# A nanobody against a Streptomyces DUF6415 protein

The starting design is a nanobody that rests all three CDRs, and a little framework, against a largely helical patch of a DUF6415 family natural product biosynthesis protein from Streptomyces decoyicus. Every structure and every effect on binding described here comes from computation, not experiment.

Target sequence, possibly a single domain: MDTERAQLTAAEDAPPIDTATIEATIAQAVRAGNRPAVTGELVDLHTLLCGHIALLIPPVRTAAELLWRGGHEWHRQTARLDGIERQVAHGLGDSDFSGIVQVQLLARDCRWLLDECTTRVIR

Starting binder: QVQLVESGGGLVRTGGSLRLSCAASGSNLSNWLRKWYRQAPGLQREWIATITSSGVTGYASSVEGRFTGSRENEETVYLYLNNLEPEDTAVYYCEVLPYPPLRTYWGQGTQVTVSS

Predicted structure:
Amino acid sequence: MDTERAQLTAAEDAPPIDTATIEATIAQAVRAGNRPAVTGELVDLHTLLCGHIALLIPPVRTAAELLWRGGHEWHRQTARLDGIERQVAHGLGDSDFSGIVQVQLLARDCRWLLDECTTRVIR
Amino acid sequence: QVQLVESGGGLVRTGGSLRLSCAASGSNLSNWLRKWYRQAPGLQREWIATITSSGVTGYASSVEGRFTGSRENEETVYLYLNNLEPEDTAVYYCEVLPYPPLRTYWGQGTQVTVSS
């Protein structure tokens, strides 16, 4: 049995979170930043990262709503989540360099979300 | 099953405006991203806009300031094309990214033609 699925199944109507696949995408994105990336690889990684982020935002935002509204932690979590949505909407930009930067930023966003989902949603 | 229909294209003069529509249906629509792409004859498909599930938007530099995306509801997004130029002539596609399974879907596209 996949222990990551058992840990991350927080809501009965939510799709299961495949932590291993998400971590593999993050690792691939980090490797792409360490070497010249081909254009198709950046598009594929961007698509996968956006999909993983779209899966992870709802449970993390729901957990953030359990915090004291207006408190420092609530503001920090909410601001980070809003910033992540802006990163997703930004796209790859107009150059190979901006594409690499965007993939790296989304990988960091995806990592933060996965860690929050594991820590706050599952406990 | 995912079903997706783009509409609203047409022939307009330079400086004109159009509203494109993307209607998608399927399960679990609240998590779906909408992206707009366009493809001119002989060119590769170009990303132009993204609209998130909460309605946050982003644009390619080639259209920023002229195009505006909005989300009406979970099923329908719009792309408002303003100050159109002949270079905007293309088939416009809406892409959806449902999860799971993690794959993209596109419609048949809608033709936009801008005359001088």

Numbering runs sequentially along each chain rather than by an antibody scheme. In CDR1, the binder's Leu33 sits against target Cys50 and Val88. In CDR2, Thr52 and Ser54 hydrogen-bond to target Glu85, with Thr50 and Val56 touching the same helix. Framework Trp47 covers target His90 and Gly91, while CDR3 lies along the helix from Thr47 to Leu55 and reaches Pro15.

## Trial 1: Thr52Asp/Ser54Ala/Leu102His

The binder's Thr52 and Ser54 are the partners of target Glu85, and Leu102 rests on target Leu48 and Gly51. Predicted affinity is essentially unchanged, so the starting design stays.

The binder docks differently, with Asp52 meeting target Gly51 and Leu55 and hydrogen-bonding to His52. Ala54 only grazes the target, and His102 has no consistent contact. With the pose changed, the tie says little about what the original bonds are worth.

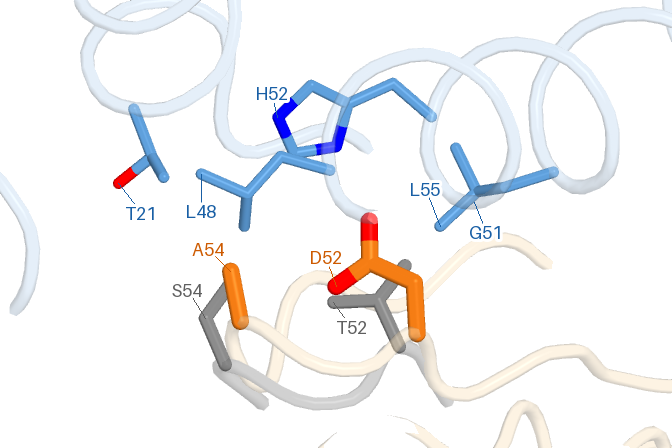
Thr52Asp/Ser54Ala near target Gly51, His52 and Leu55, with the old binder laid onto the new pose, old side chains gray, new ones orange and target residues blue. In every panel, a dashed line is a polar contact in that particular model; the discussion ignores those that don't recur across predictions.

## Trial 2: Pro100Val

Pro100, in the binder's CDR3, contacts target Pro15. The mutation is predicted to boost binding and is carried forward.

Val100 keeps that contact, while neighboring Tyr99 now lies against target Gly51 and His52 and hydrogen-bonds to the histidine. Removing the proline ring probably lets the loop settle differently.

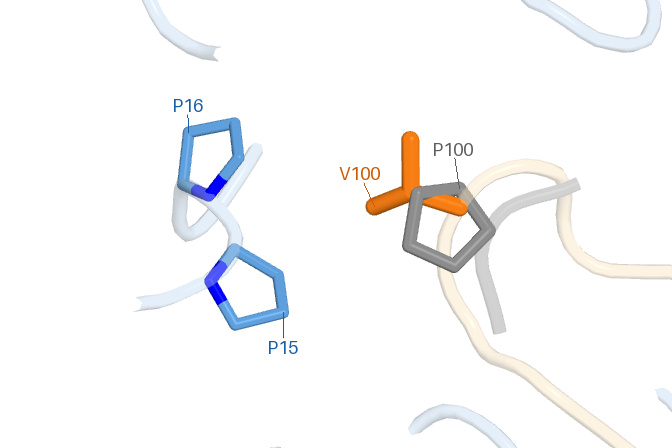
Pro100Val beside target Pro15 and Pro16.

## Trial 3: Thr52Asp/Ser54Tyr/Leu102Ile

Binder Thr52 and Ser54 still bond to target Glu85, and Leu102 still touches Leu48 and Gly51. Against the best design so far, predicted affinity decreases sharply.

No reliable docking emerges. As in trial 1, replacing this trio loses the original pose, plausibly because Asp52 would face another acid in Glu85, though no mutation is isolated.

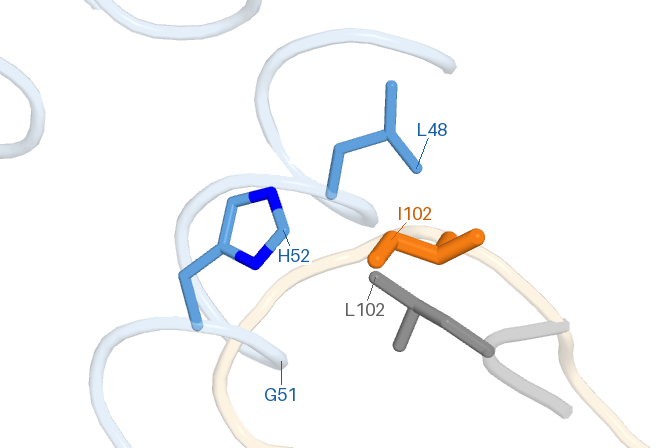
Leu102Ile laid onto the earlier pose, near target Leu48, Gly51 and His52.

## Trial 4: Ser30Asn/Ser53Gly/Leu97Thr

On the binder, Ser30 has no regular partner, Ser53 brushes target Glu85, and Leu97 covers target Thr47, Cys50 and Gly51. Together the mutations are predicted to stabilize the complex, and this becomes the best design so far.

The pose shifts. Asn30 lies against target Ala54 and hydrogen-bonds to its backbone, Gly53 still brushes Glu85, and Thr97 touches only Gly51. Binder Trp32 gains target Ala54, Ile57 and Pro58, while Tyr99 gives up Gly51 and His52. Smaller residues at 53 and 97 may let CDR1 reach this nonpolar patch, but the credit belongs to the set.

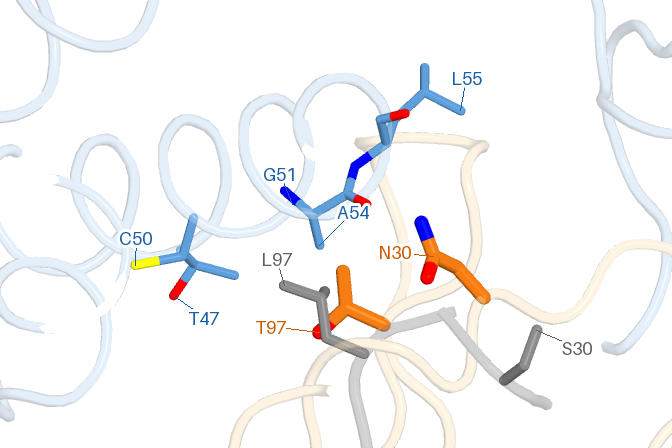
Leu97Thr and Ser30Asn along target Thr47, Cys50, Gly51 and Ala54.

## Trial 5: Asn30Arg/Tyr99Glu/Pro101Val

Binder Asn30 holds target Ala54, and Pro101 rests on Leu48. Tyr99 now lies among target Pro15, Ile17 and Leu55, hydrogen-bonding to the Asp18 backbone. The variant is much less likely to bind, by the model.

In a shifted pose, Arg30 and Val101 make no lasting contact, and Glu99 keeps only Leu55. Binder Leu102 picks up target Thr47, but Trp32 loses Pro58 and Ser54 loses its backbone bond to Glu85. A carboxylate is probably a poor substitute for a ring in these nonpolar surroundings, although all three mutations could contribute.

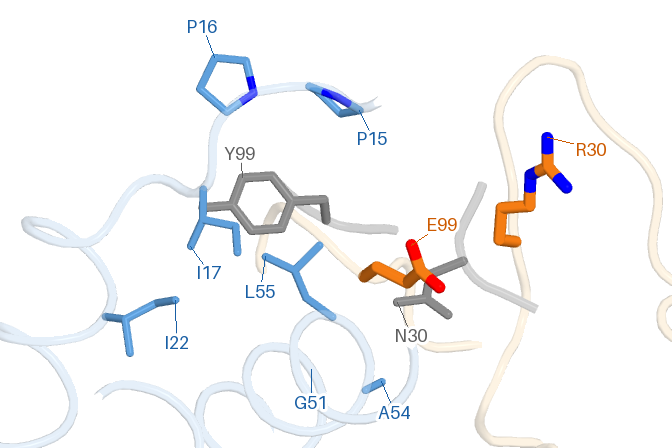
Tyr99Glu and Asn30Arg with target Pro15, Ile17, Ala54 and Leu55.

## Trial 6: Leu33Gly

The binder's Leu33 bridges target Cys50 and Val88. Removing its side chain is expected to reduce affinity greatly.

The model cannot place the variant with confidence. The leucine likely serves as a hydrophobic anchor between two helices, and glycine may also loosen CDR1.

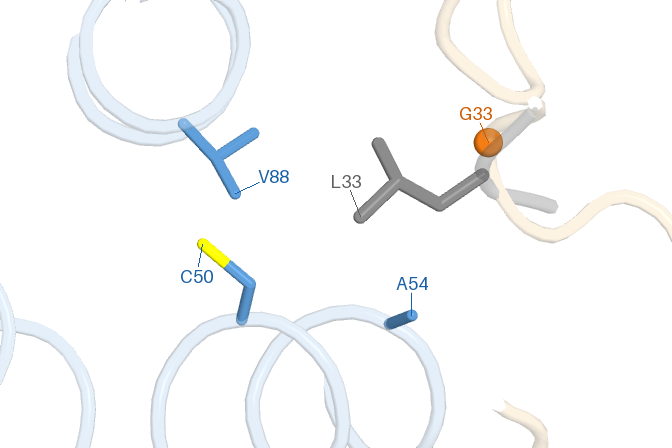
Leu33Gly laid onto the earlier pose, by target Cys50, Ala54 and Val88.

## Trial 7: Asn28Ser/Asn30Arg/Val100Ile

Binder Asn28 touches target Leu8, Asn30 bonds to Ala54, and Val100 no longer has a steady partner. These mutations are predicted to diminish binding severely.

The pose moves, leaving Ser28 and Ile100 skimming the target's Asp13–Pro16 stretch and Arg30 unengaged. New contacts from binder Asn31 to target Pro58 and from Thr97 to Thr47 come as Trp32 loses Ala54, Ile57 and Pro58. Both Arg30 variants lose the Ala54 bond and some Trp32 packing, suggesting that the short amide helps seat CDR1.

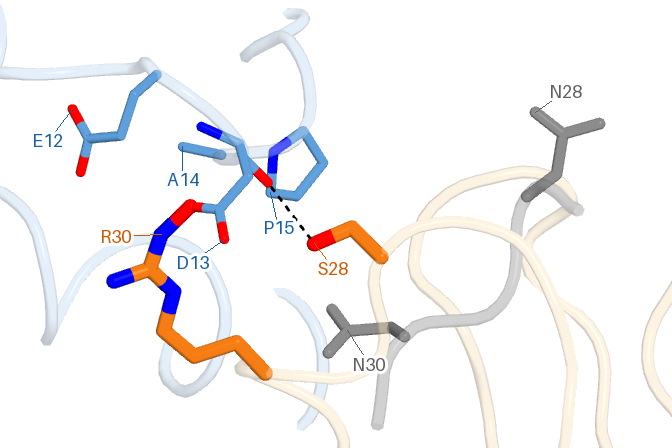
Asn30Arg and Asn28Ser near target Asp13 and Pro15, with the old binder laid onto the new pose.

## Trial 8: Trp32Tyr/Leu33Ala/Val56Ile

Binder Trp32 spans target Ala54, Ile57, Pro58, Glu85 and Val88, beside Leu33 on Cys50 and Val88. Val56 lies against target Glu85 and Arg86. Predicted affinity decreases steeply.

No dependable pose is found. Shrinking both CDR1 residues probably underfills the hydrophobic center of the interface, and the part played by Ile56 cannot be separated out.

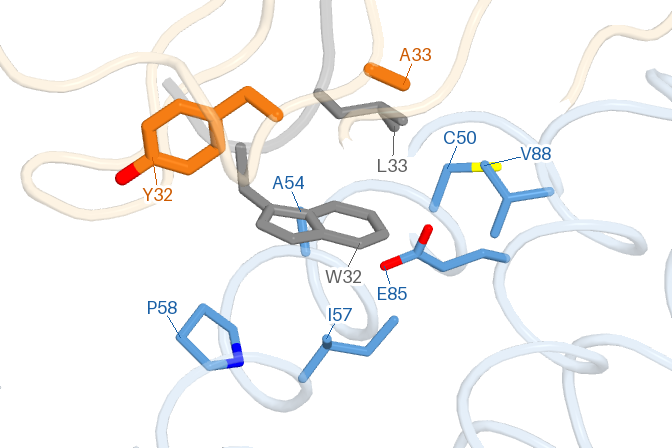
Trp32Tyr/Leu33Ala with target Cys50, Ile57, Pro58 and Val88.

## Trial 9: Val56Trp/Gly58Phe/Pro101Trp

Binder Val56 contacts target Glu85 and Arg86, Gly58 just reaches Ala89, and Pro101 sits on Leu48. The three aromatics are predicted to destabilize the complex badly.

The variant has no convincing placement. Large rings may simply not fit where small residues already meet the target's helices.

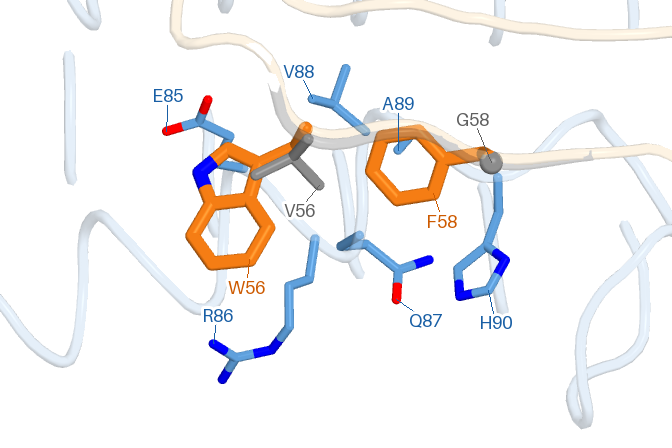
Val56Trp and Gly58Phe laid onto the earlier pose, along target Glu85 to His90.

## Trial 10: Gly55Phe

Gly55, in the binder's CDR2 turn, makes only glancing contact with target Glu85. By the model, the mutant is far less likely to bind.

Its docking is uncertain, and so slight a contact does not explain the loss. Glycine may permit a backbone conformation that positions Thr52 and Ser54.

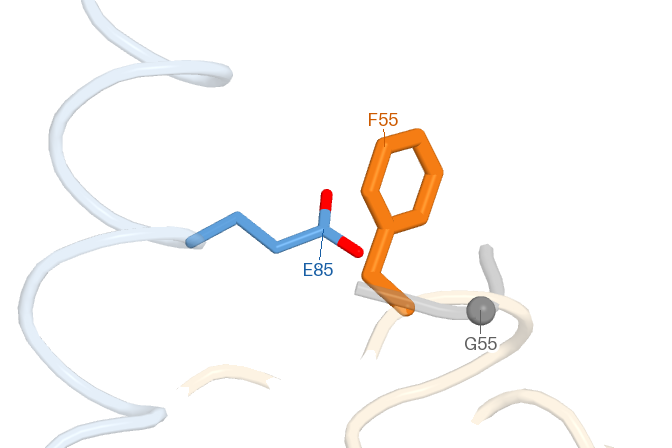
Gly55Phe laid onto the earlier pose, next to target Glu85.

## Trial 11: Leu102Gln

In the best design so far, binder Leu102 has no persistent target contact. Glutamine leaves predicted binding about level and is not kept.

Gln102 merely brushes target Leu48, so this position appears peripheral in the current pose.

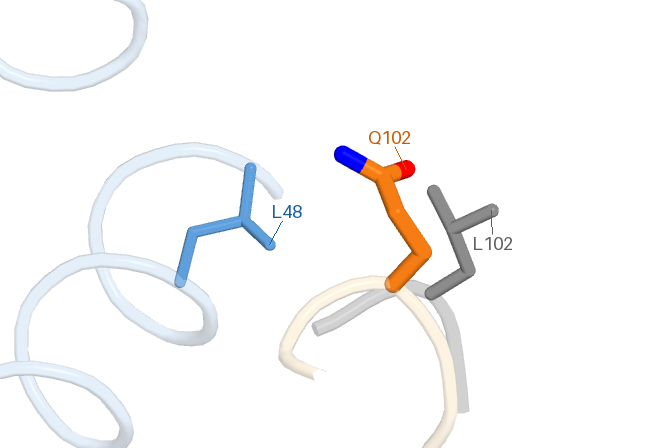
Leu102Gln beside target Leu48.

## Trial 12: Val56Lys

The binder's Val56 nestles against target Glu85 and Arg86. Lysine is predicted to diminish binding drastically.

No trustworthy pose results. Although lysine could in principle pair with Glu85, it also brings positive charge toward Arg86. Compact nonpolar packing seems to suit this spot better.

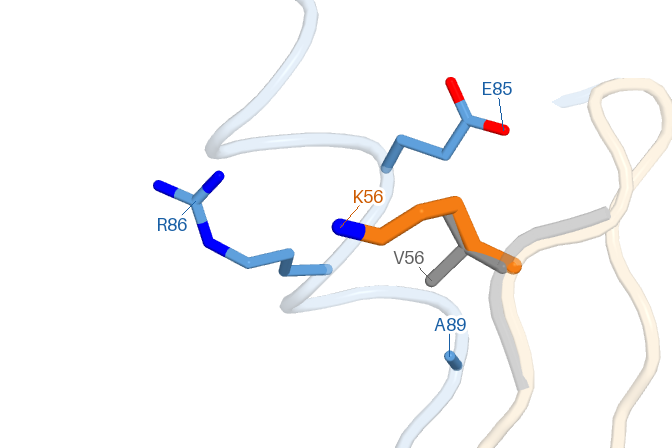
Val56Lys laid onto the earlier pose, near target Glu85, Arg86 and Ala89.

## Trial 13: Pro98Val

Binder Pro98 makes no sustained contact with the target. The mutation is expected to have little effect on affinity, and the proline stays.

Val98 is equally unengaged, and a new contact between binder Leu102 and target Gly51 brings no evident benefit.

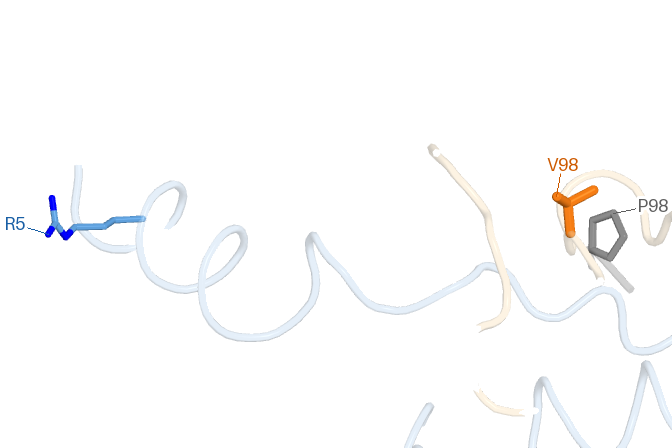
Pro98Val with target Arg5.

## Trial 14: Trp32Tyr/Leu33Ala/Arg103Lys

Binder Trp32 and Leu33 cover the patch around target Cys50, Ile57 and Val88, whereas Arg103 has no fixed partner. A large decrease in affinity is predicted.

Again the binder finds no secure pose. Val56 is intact this time, which points to the CDR1 pair shared with trial 8, without distinguishing between its members.

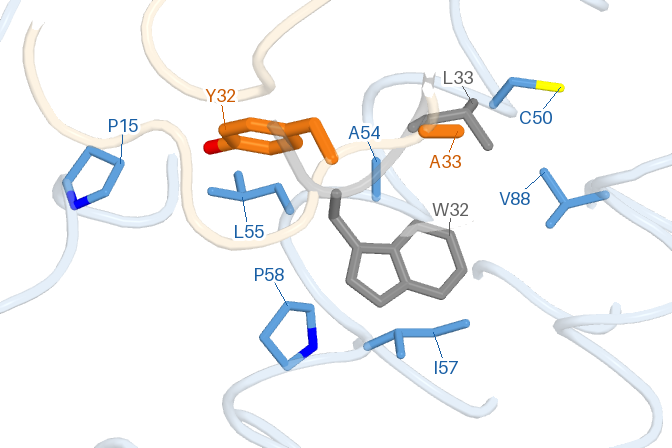
Trp32Tyr/Leu33Ala laid onto the earlier pose, facing target Cys50, Ile57, Pro58 and Val88.

## Trial 15: Gly55Pro

Binder Gly55 lies at the very edge of target Glu85. Proline here is predicted to destabilize the complex strongly.

The model settles on no credible pose. That two such different replacements fare alike supports the idea that the turn needs glycine's backbone freedom.

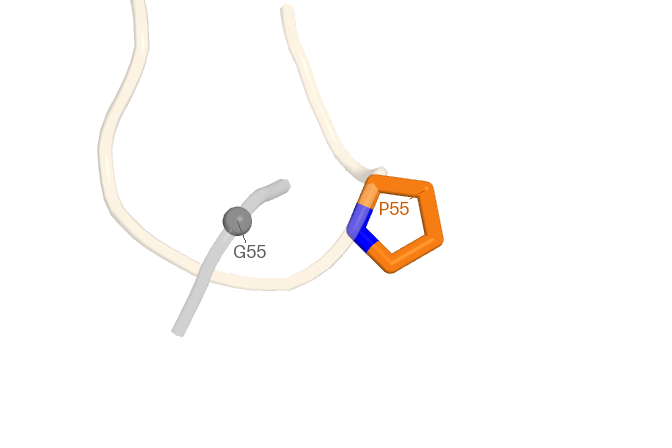
Gly55Pro laid onto the earlier pose, with no target residue close enough to draw.

## Trial 16: Gly58Leu/Tyr59Asn/Arg103Lys

Binder Gly58 and Tyr59 lightly touch target Ala89 and Asp94, respectively, and Arg103 has no regular contact. The combination is expected to reduce affinity and is set aside.

Leu58 reaches target Ala89 and His90, while Asn59 and Lys103 remain about as detached as their predecessors. As the pose shifts, binder Thr50 gains a hydrogen bond to the Ala89 backbone, but Ser54 loses its backbone bond to Glu85. Bulk at 58 may nudge CDR2 out of position.

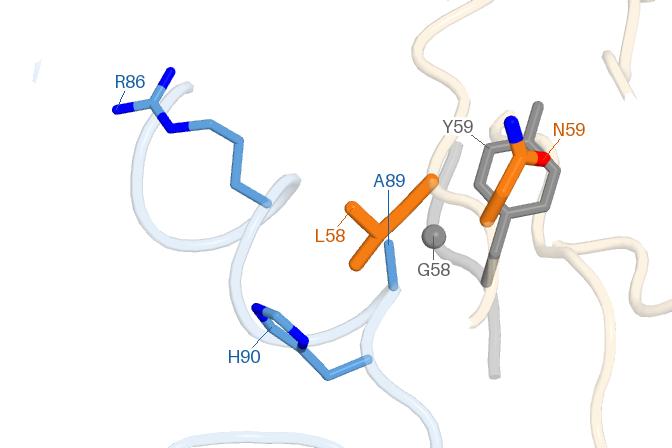
Gly58Leu/Tyr59Asn near target Arg86, Ala89 and His90.

## The final design

The overall best comes from trial 4 and carries Ser30Asn/Ser53Gly/Leu97Thr/Pro100Val. Its interface is confidently modelled, and its predicted binding is far better than that of the start.

Final binder: QVQLVESGGGLVRTGGSLRLSCAASGSNLNNWLRKWYRQAPGLQREWIATITGSGVTGYASSVEGRFTGSRENEETVYLYLNNLEPEDTAVYYCEVTPYVPLRTYWGQGTQVTVSS

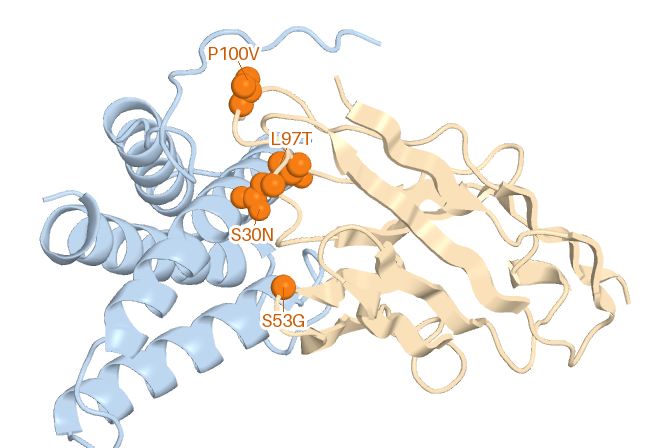
The final complex, with the target pale blue, the binder pale orange and the side chains that differ from the start as orange spheres.

## What this target wants from a binder

The predictions favor a hydrophobic center, with binder Trp32 and Leu33 covering target Cys50, Ala54, Ile57, Pro58 and Val88, and a short amide at 30 bonding to the Ala54 backbone. On one flank, they favor small hydroxyl residues at 52 and 54 for target Glu85, a compact valine at 56, and glycine at 55 and probably 58. Framework Trp47, never varied, covers target His90, Gly91 and Asp94.

On the other flank, the favored design has an aromatic Tyr99 among target Pro15, Ile17 and Leu55, a small Thr97 over Gly51 and Pro101 on Leu48. Valine at 100 was favored over proline, while 98 and 102 each tolerate the single substitution tried.

The predictions argue against shrinking Leu33, replacing Gly55 or putting lysine at 56. With less certainty, since these mutations came in groups, they also disfavor a smaller ring at 32, arginine at 30, acids at 52 or 99, and added bulk in CDR2.